# Design review: a minibinder against serine acetyltransferase from Epsilonproteobacteria

Target sequence: MIKSYEKFKEYINEDEKVNFGKSLSFKEKIFNNKYKLLLLLLRYCNFMINKKDKNLVEKIAFKIALKFYNHYKHKFNIEIKPKVKIGKGFRIPHPIGIVINSNAKIGDYFTILQNVTIGNKREIDDVAVIGNNVSIGAGAVVVGKVKIGNYVEIGANAVVVKNVPDNCIVAGVPAKIIKQK

Starting binder, 74 residues: SEEEEEEEADPEFREAARLLRSPSFGGRAIHRVVVIIIVAAVIGSKNAKARARKLLGEILRSSRNRRLFRRVLS

The two are predicted to dock like this:
Amino acid sequence: MIKSYEKFKEYINEDEKVNFGKSLSFKEKIFNNKYKLLLLLLRYCNFMINKKDKNLVEKIAFKIALKFYNHYKHKFNIEIKPKVKIGKGFRIPHPIGIVINSNAKIGDYFTILQNVTIGNKREIDDVAVIGNNVSIGAGAVVVGKVKIGNYVEIGANAVVVKNVPDNCIVAGVPAKIIKQK
Amino acid sequence: SEEEEEEEADPEFREAARLLRSPSFGGRAIHRVVVIIIVAAVIGSKNAKARARKLLGEILRSSRNRRLFRRVLS
């Protein structure tokens, strides 16, 4: 959860490091690379949604940022609402066709490949809780109220419908542990 | 006091000001100006935030620019 401008800046810097290899300069942030701006807007909107006492500049900036974020998420065919809780170092190598239910809770250093869905099952709160240092391979689906531990790798096209313990690799439909790390 | 900074303008802020005053200012140019304002407002220094506020004020003082701003780039 981003609770201060210091945390917001830390999250942006870590996101940029894992996606682009470095923290971006002011000019690099505004350069017409829609993906770079998408991450900045996601984190700012996430910070502002939870901030109770916004000054006038913050209110205006938030309205504009949210409008731009919604524009870019549509262009990328991505469904990640700004309220979703995703830890620092959010890595998206291919920002295409990703759906993350807004009630999901995701730890630090999460990597998500293209065409991945993290969705609910029957209830709006039946969504995953995902630990730190998790990667989800392309086309995989995580459905329902499952707990995924730390240092888990989810193979491409896997369908995860049960809890996954720490330190393992899962794959298949339904996903099963194929290697203990 | 709202901003009358002189100066040493960052090239991106100078370009944004130039674009806003151009007779041919339109959709792609408004996108760049708004991105500069957002980035400055979100992560900029105190000086950069003040310059962003000034640019936003320039947009809001012109009916043409208000119309462009309201359309939001797509």

Every structure and binding outcome here comes from a computed prediction of the interface, not from measurement.

## 1. V34T + A41G

With V34T + A41G, the binder likely ranks below the starting design, which remains the incumbent. In the binder's helix 3, Val34 rests against target Phe68 and Ala41 grazes target Ala61. The candidate has no reliable pose. Threonine adds polarity beside an aromatic ring and glycine can loosen a helix, so either could be responsible.

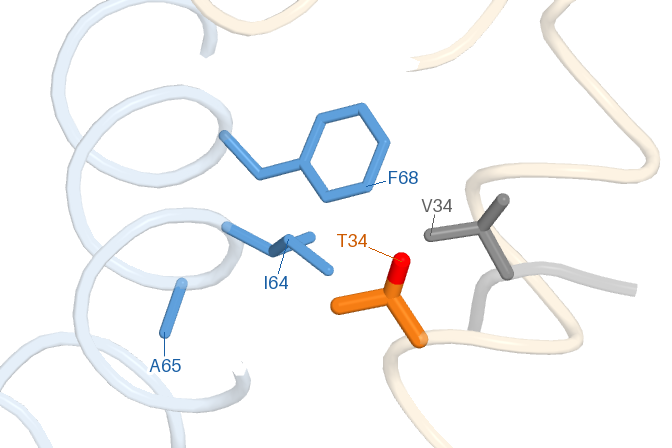
V34T near target Ile64, Ala65 and Phe68, with the old side chain gray, the new one orange and target residues blue. The close-ups each come from a single predicted structure, whose polar contacts are dashed; a bond that most other predictions lack is treated as absent in the text.

## 2. F13Y + A41G

In silico, F13Y + A41G should lower affinity, and the incumbent stays. Binder Phe13, in helix 2, lies against target Phe26, where an added hydroxyl may be unwelcome. Again the pose is uncertain. Sharing A41G with the previous candidate makes the glycine a suspect, though it is never tested alone.

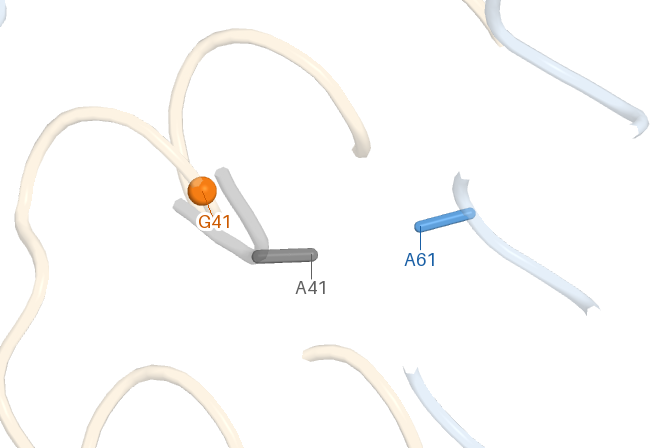
A41G beside target Ala61, with the variant laid onto the earlier design's pose.

## 3. D10F + V42Y

With D10F + V42Y, the binder is predicted to grip the target less well, so neither change is kept. Binder Asp10 has no lasting target contact, while Val42 sits against target Phe8 and Tyr44. Tyrosine may be too bulky there, but two changes and no dependable pose leave the cause open.

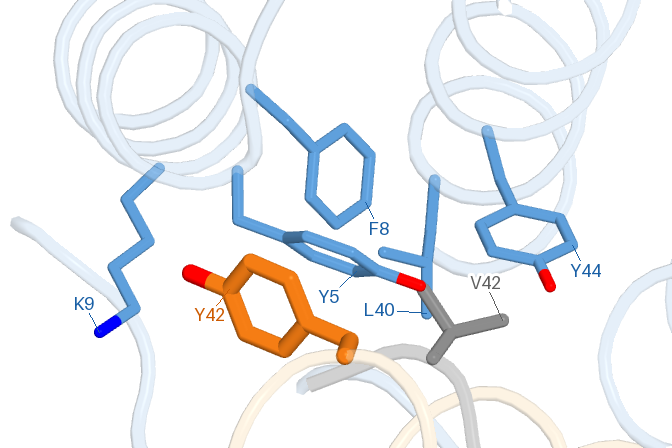
V42Y among target Tyr5, Phe8, Lys9, Leu40 and Tyr44.

## 4. I43V

Modelling places I43V above the incumbent, which it replaces. Binder Val43 keeps the isoleucine's contacts with target Phe8 and Lys29, and binder Ile38 gains target Ala61 and Ala65. Removing one carbon may let helix 3 settle closer to the target.

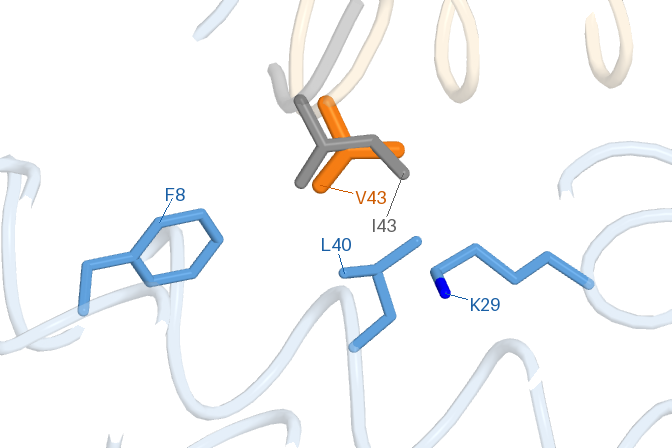
I43V beside target Phe8, Lys29 and Leu40.

## 5. E8D

In the E8D variant, predicted binding is about as strong as in the incumbent, which stays. Binder Glu8, in a loop, hydrogen-bonds to the backbone of target Phe26, whereas the shorter aspartate only brushes target Lys27. Binder Glu12 loses target Phe26 but forms a salt bridge with Lys27, so losses and gains may cancel.

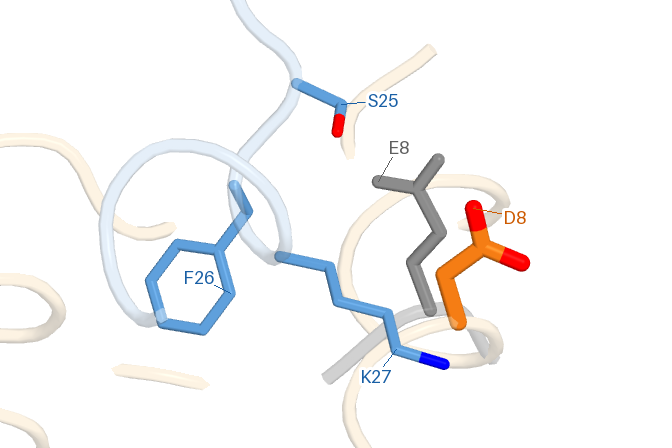
E8D near target Ser25, Phe26 and Lys27.

## 6. V42I

The computational screen predicts that V42I strengthens binding, and it becomes the incumbent. Binder Ile42 meets the same target residues as valine: Phe8, Leu40 and Tyr44. Its extra carbon probably fills this hydrophobic pocket more fully while keeping the branched shape.

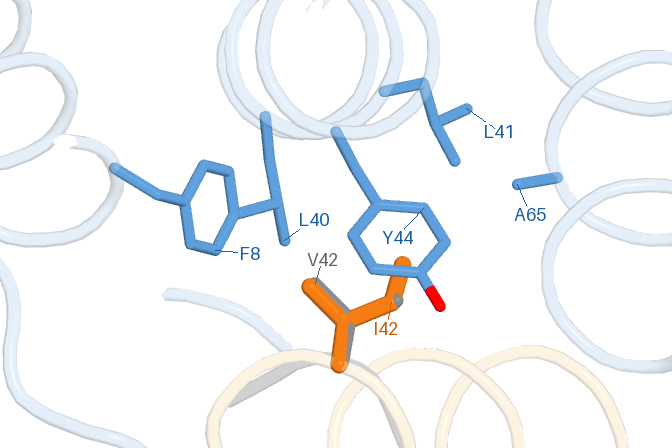
V42I among target Phe8, Leu40, Leu41, Tyr44 and Ala65.

## 7. V35L + I38L + A40G

With V35L + I38L + A40G, the binder likely outranks the incumbent, and all three changes carry forward. In the incumbent, binder Val35 contacts target Leu37; the longer leucine also reaches Ile30 and Phe68. Binder Leu38 keeps target Ala61, Ile64 and Ala65.

Binder Gly40 hardly meets target Phe26, which alanine rested against, while binder Glu12 gains Phe26 and Lys27. Wider hydrophobic coverage and more room for the Phe26 ring are both plausible explanations, but no change is isolated.

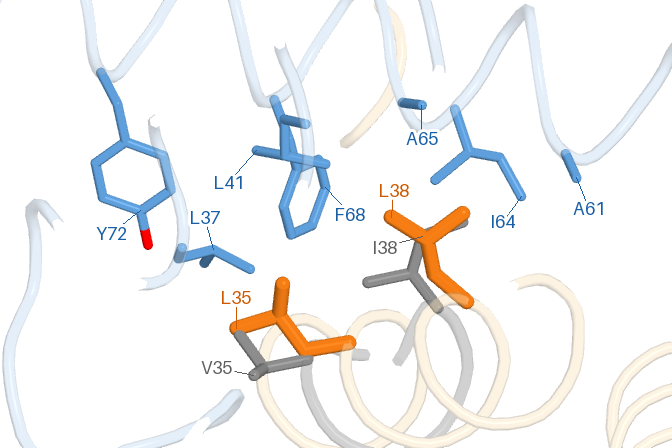
I38L and V35L near target Leu37, Ala61, Ile64, Ala65 and Phe68.

## 8. E12Y + L56M + S74Q

In silico, E12Y + L56M + S74Q should leave affinity about the same, and the incumbent holds. Binder Tyr12 adds target Ile30 and Phe31 to the glutamate's Phe26 and Lys27. Binder Met56, in helix 4, adds target Val57 to Ile60. At the binder's end, Gln74 gives up serine's faint contact with target Lys67. Touching more of the target brings no net predicted gain here.

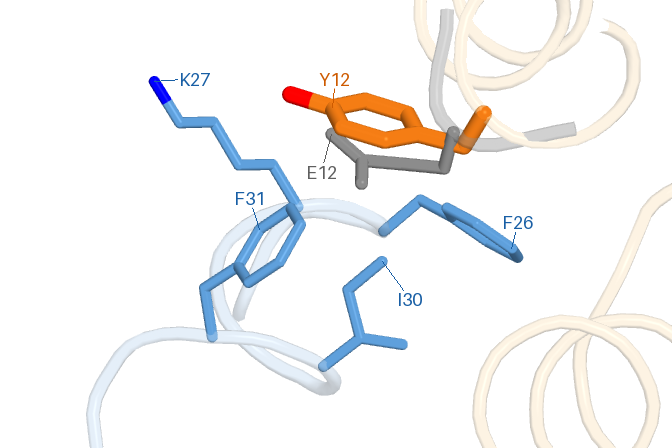
E12Y beside target Phe26, Lys27, Ile30 and Phe31.

## 9. V39D + I42T

With V39D + I42T, the modelled grip is weaker, and the candidate is dropped. Binder Val39 nestles among target Phe26, Lys29, Ile30 and Leu40; aspartate keeps only Phe26, and the pose shifts. Binder Thr42 retains target Leu40 and Tyr44 and picks up Phe8. Both changes put polar groups against largely hydrophobic surfaces, where shedding water is probably costly.

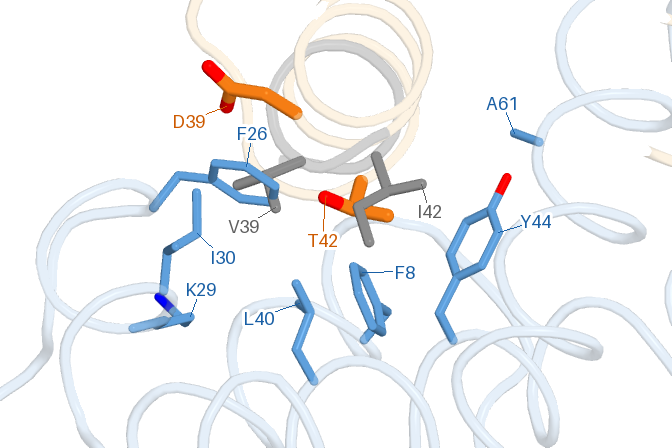
I42T and V39D near target Phe8, Phe26, Lys29, Ile30, Leu40 and Tyr44.

## 10. A9E + L38I

Modelling puts A9E + L38I level with the incumbent, so neither is adopted. Binder Glu9 touches target Phe26 as alanine does, and binder Ile38 keeps target Ala61, Ile64 and Ala65. Position 38 appears to accept either isomer, which hints that the gain in candidate 7 owes more to its other changes.

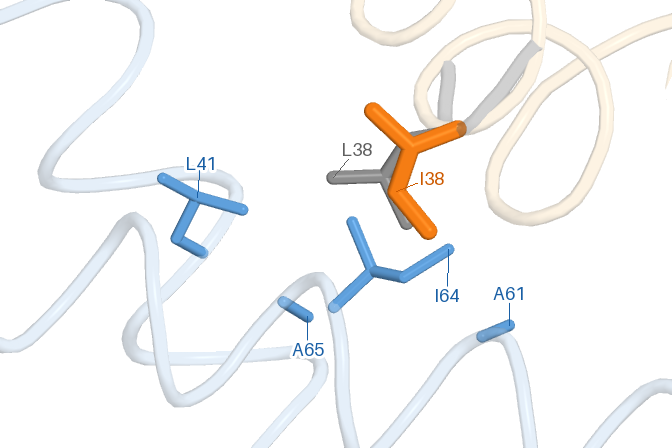
L38I beside target Leu41, Ala61, Ile64 and Ala65.

## 11. E8F + E12R + L56Q

In the E8F + E12R + L56Q variant, predicted binding is far weaker, and the incumbent stays. Binder Glu8 lies against target Ser25, Glu12 against Phe26 and Lys27, and Leu56 against Ile60. The candidate cannot be placed reliably. Losing two acidic residues near a target lysine could hurt, as could a polar glutamine facing Ile60.

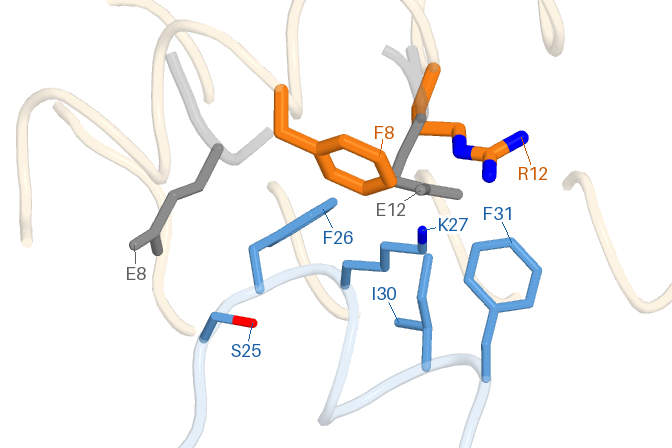
E12R and E8F near target Ser25, Phe26, Lys27, Ile30 and Phe31.

## 12. G40W

The screen predicts that G40W greatly weakens binding, so glycine stays. Binder Trp40 presses against target Phe26, which glycine only skims, but binder Phe13 loses that ring and binder Arg32 loses target Phe31. The large indole seems to crowd the space around Phe26 and disturb nearby packing.

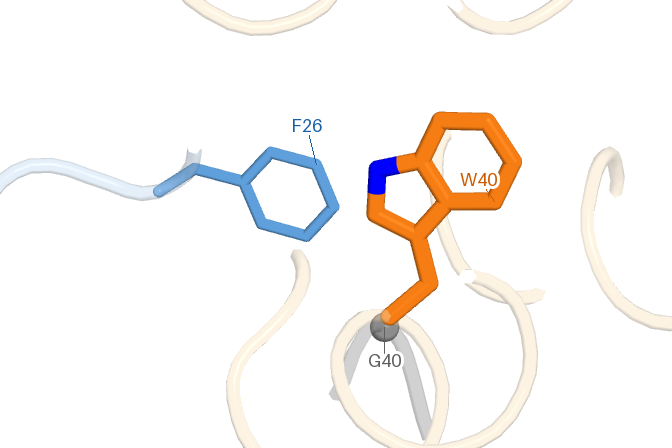
G40W beside target Phe26.

## 13. E5R + E8R + V39A

With E5R + E8R + V39A, the binder likely ranks far below the incumbent, and the changes are discarded. Binder position 5 has no stable target contact either way, and Arg8 loses target Ser25. Binder Ala39 keeps target Phe26 and Ile30 but no longer reaches Lys29 or Leu40. An underfilled pocket may contribute, as may two charge reversals against a lysine-rich target.

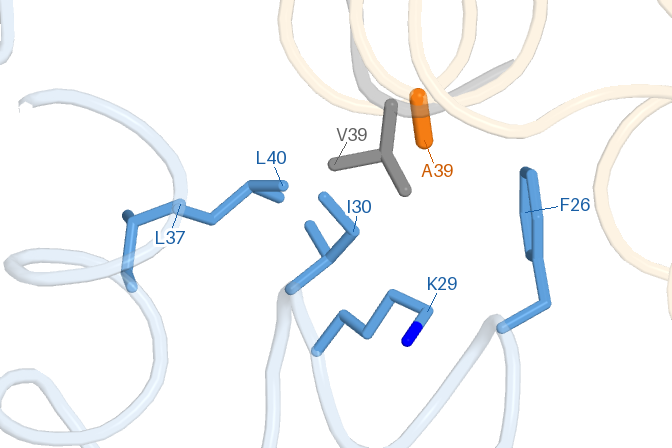
V39A among target Phe26, Lys29, Ile30, Leu37 and Leu40.

## 14. L73T

In silico, L73T should make little difference to affinity, and leucine is retained. Binder Thr73, in helix 5, still touches target Ile64. This position seems peripheral enough to tolerate a smaller, partly polar side chain.

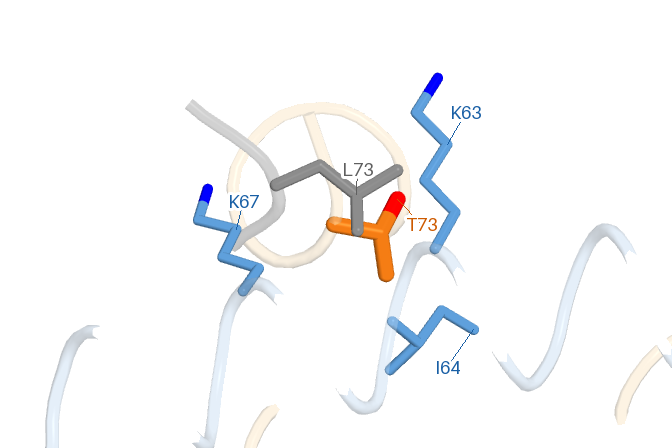
L73T near target Lys63, Ile64 and Lys67.

## 15. A9G + L56F

With A9G + L56F, the binder is expected to grip more tightly and becomes the incumbent. Binder Gly9 keeps only a trace of alanine's contact with target Phe26, while binder Phe56 meets target Ile60 as leucine did. The ring may cover Ile60 better, or glycine may relax the loop. The contacts alone do not explain the gain.

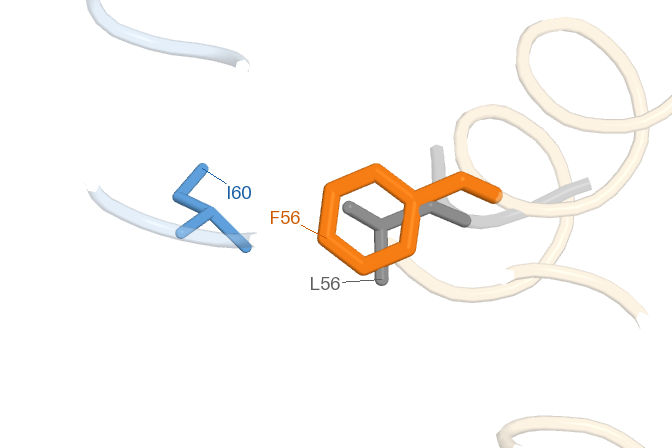
L56F beside target Ile60.

## 16. E12R

Modelling places E12R below the incumbent, so glutamate stays. Binder Glu12 touches target Phe26, Lys27 and Ile30; arginine keeps Ile30 and gains Phe31 but leaves the other two. Repulsion from Lys27 is a reasonable inference, consistent with uncharged tyrosine being tolerated in candidate 8. This change may also explain part of the loss in candidate 11.

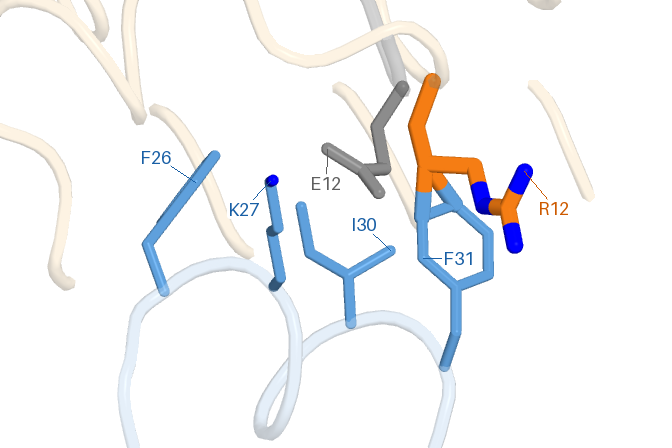
E12R near target Phe26, Lys27, Ile30 and Phe31.

## 17. F25L + L73M

In the F25L + L73M variant, predicted binding is stronger than in the incumbent, and both changes are kept. Binder loop position 25 has no persistent target contact before or after. Binder Met73 adds target Lys67 to leucine's Lys63 and Ile64, and binder Val72 regains target Phe68. Flexible methionine may lie well along the lysines' carbon chains, though an indirect effect of F25L remains possible.

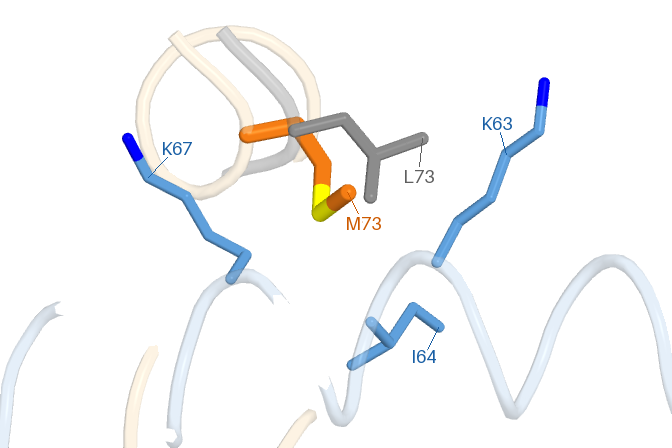
L73M beside target Lys63, Ile64 and Lys67.

## The final design

Candidate 17 is the best overall, with a confidently modelled interface and far better predicted binding than the start. It carries A9G + F25L + V35L + I38L + A40G + V42I + I43V + L56F + L73M.

Final sequence: SEEEEEEEGDPEFREAARLLRSPSLGGRAIHRVVLIILVGAIVGSKNAKARARKLFGEILRSSRNRRLFRRVMS

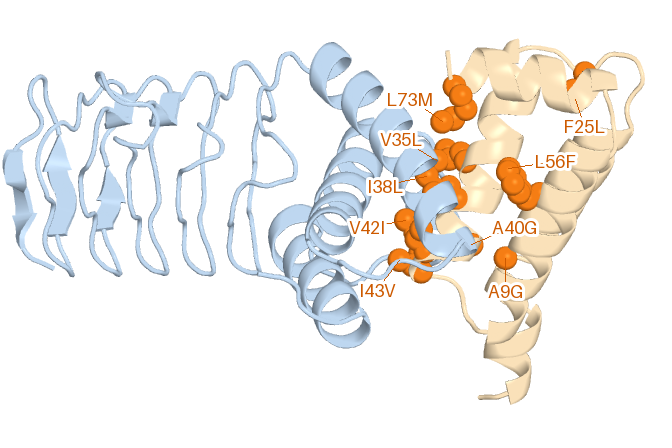
The final complex, with the target pale blue, the binder pale orange and side chains that differ from the start as orange spheres.

## What this target wants

The predictions favor a binder whose helix 3 lays medium-sized aliphatic side chains across the target's hydrophobic helices. Binder Val34 and Leu35 cover target Phe68, with Leu35 also on Leu37, and binder Ile36 meets target Ile30. Leucine or isoleucine at binder position 38 faces target Ala61, Ile64 and Ala65, while binder Val39 sits among target Phe26, Lys29, Ile30 and Leu40.

Small differences in size matter. Single changes support isoleucine at binder position 42, against target Leu40 and Tyr44, and valine at 43, against target Phe8 and Lys29. Binder position 40 is best kept small, leaving target Phe26 accessible to binder Phe13.

Around this core, the models favor glutamate over arginine at binder position 12, near target Lys27. Binder Phe56 on target Ile60 and binder Met73 along target Lys63, Ile64 and Lys67 both suit the site, although each arrives with another change.

The clearest things to avoid are tryptophan at binder position 40 and arginine at 12. On evidence from combined changes only, the predictions also disfavor polar residues at binder positions 34, 39 and 42, alanine at 39, tyrosine at 42, glycine at 41, and added positive charge near the binder's N-terminus.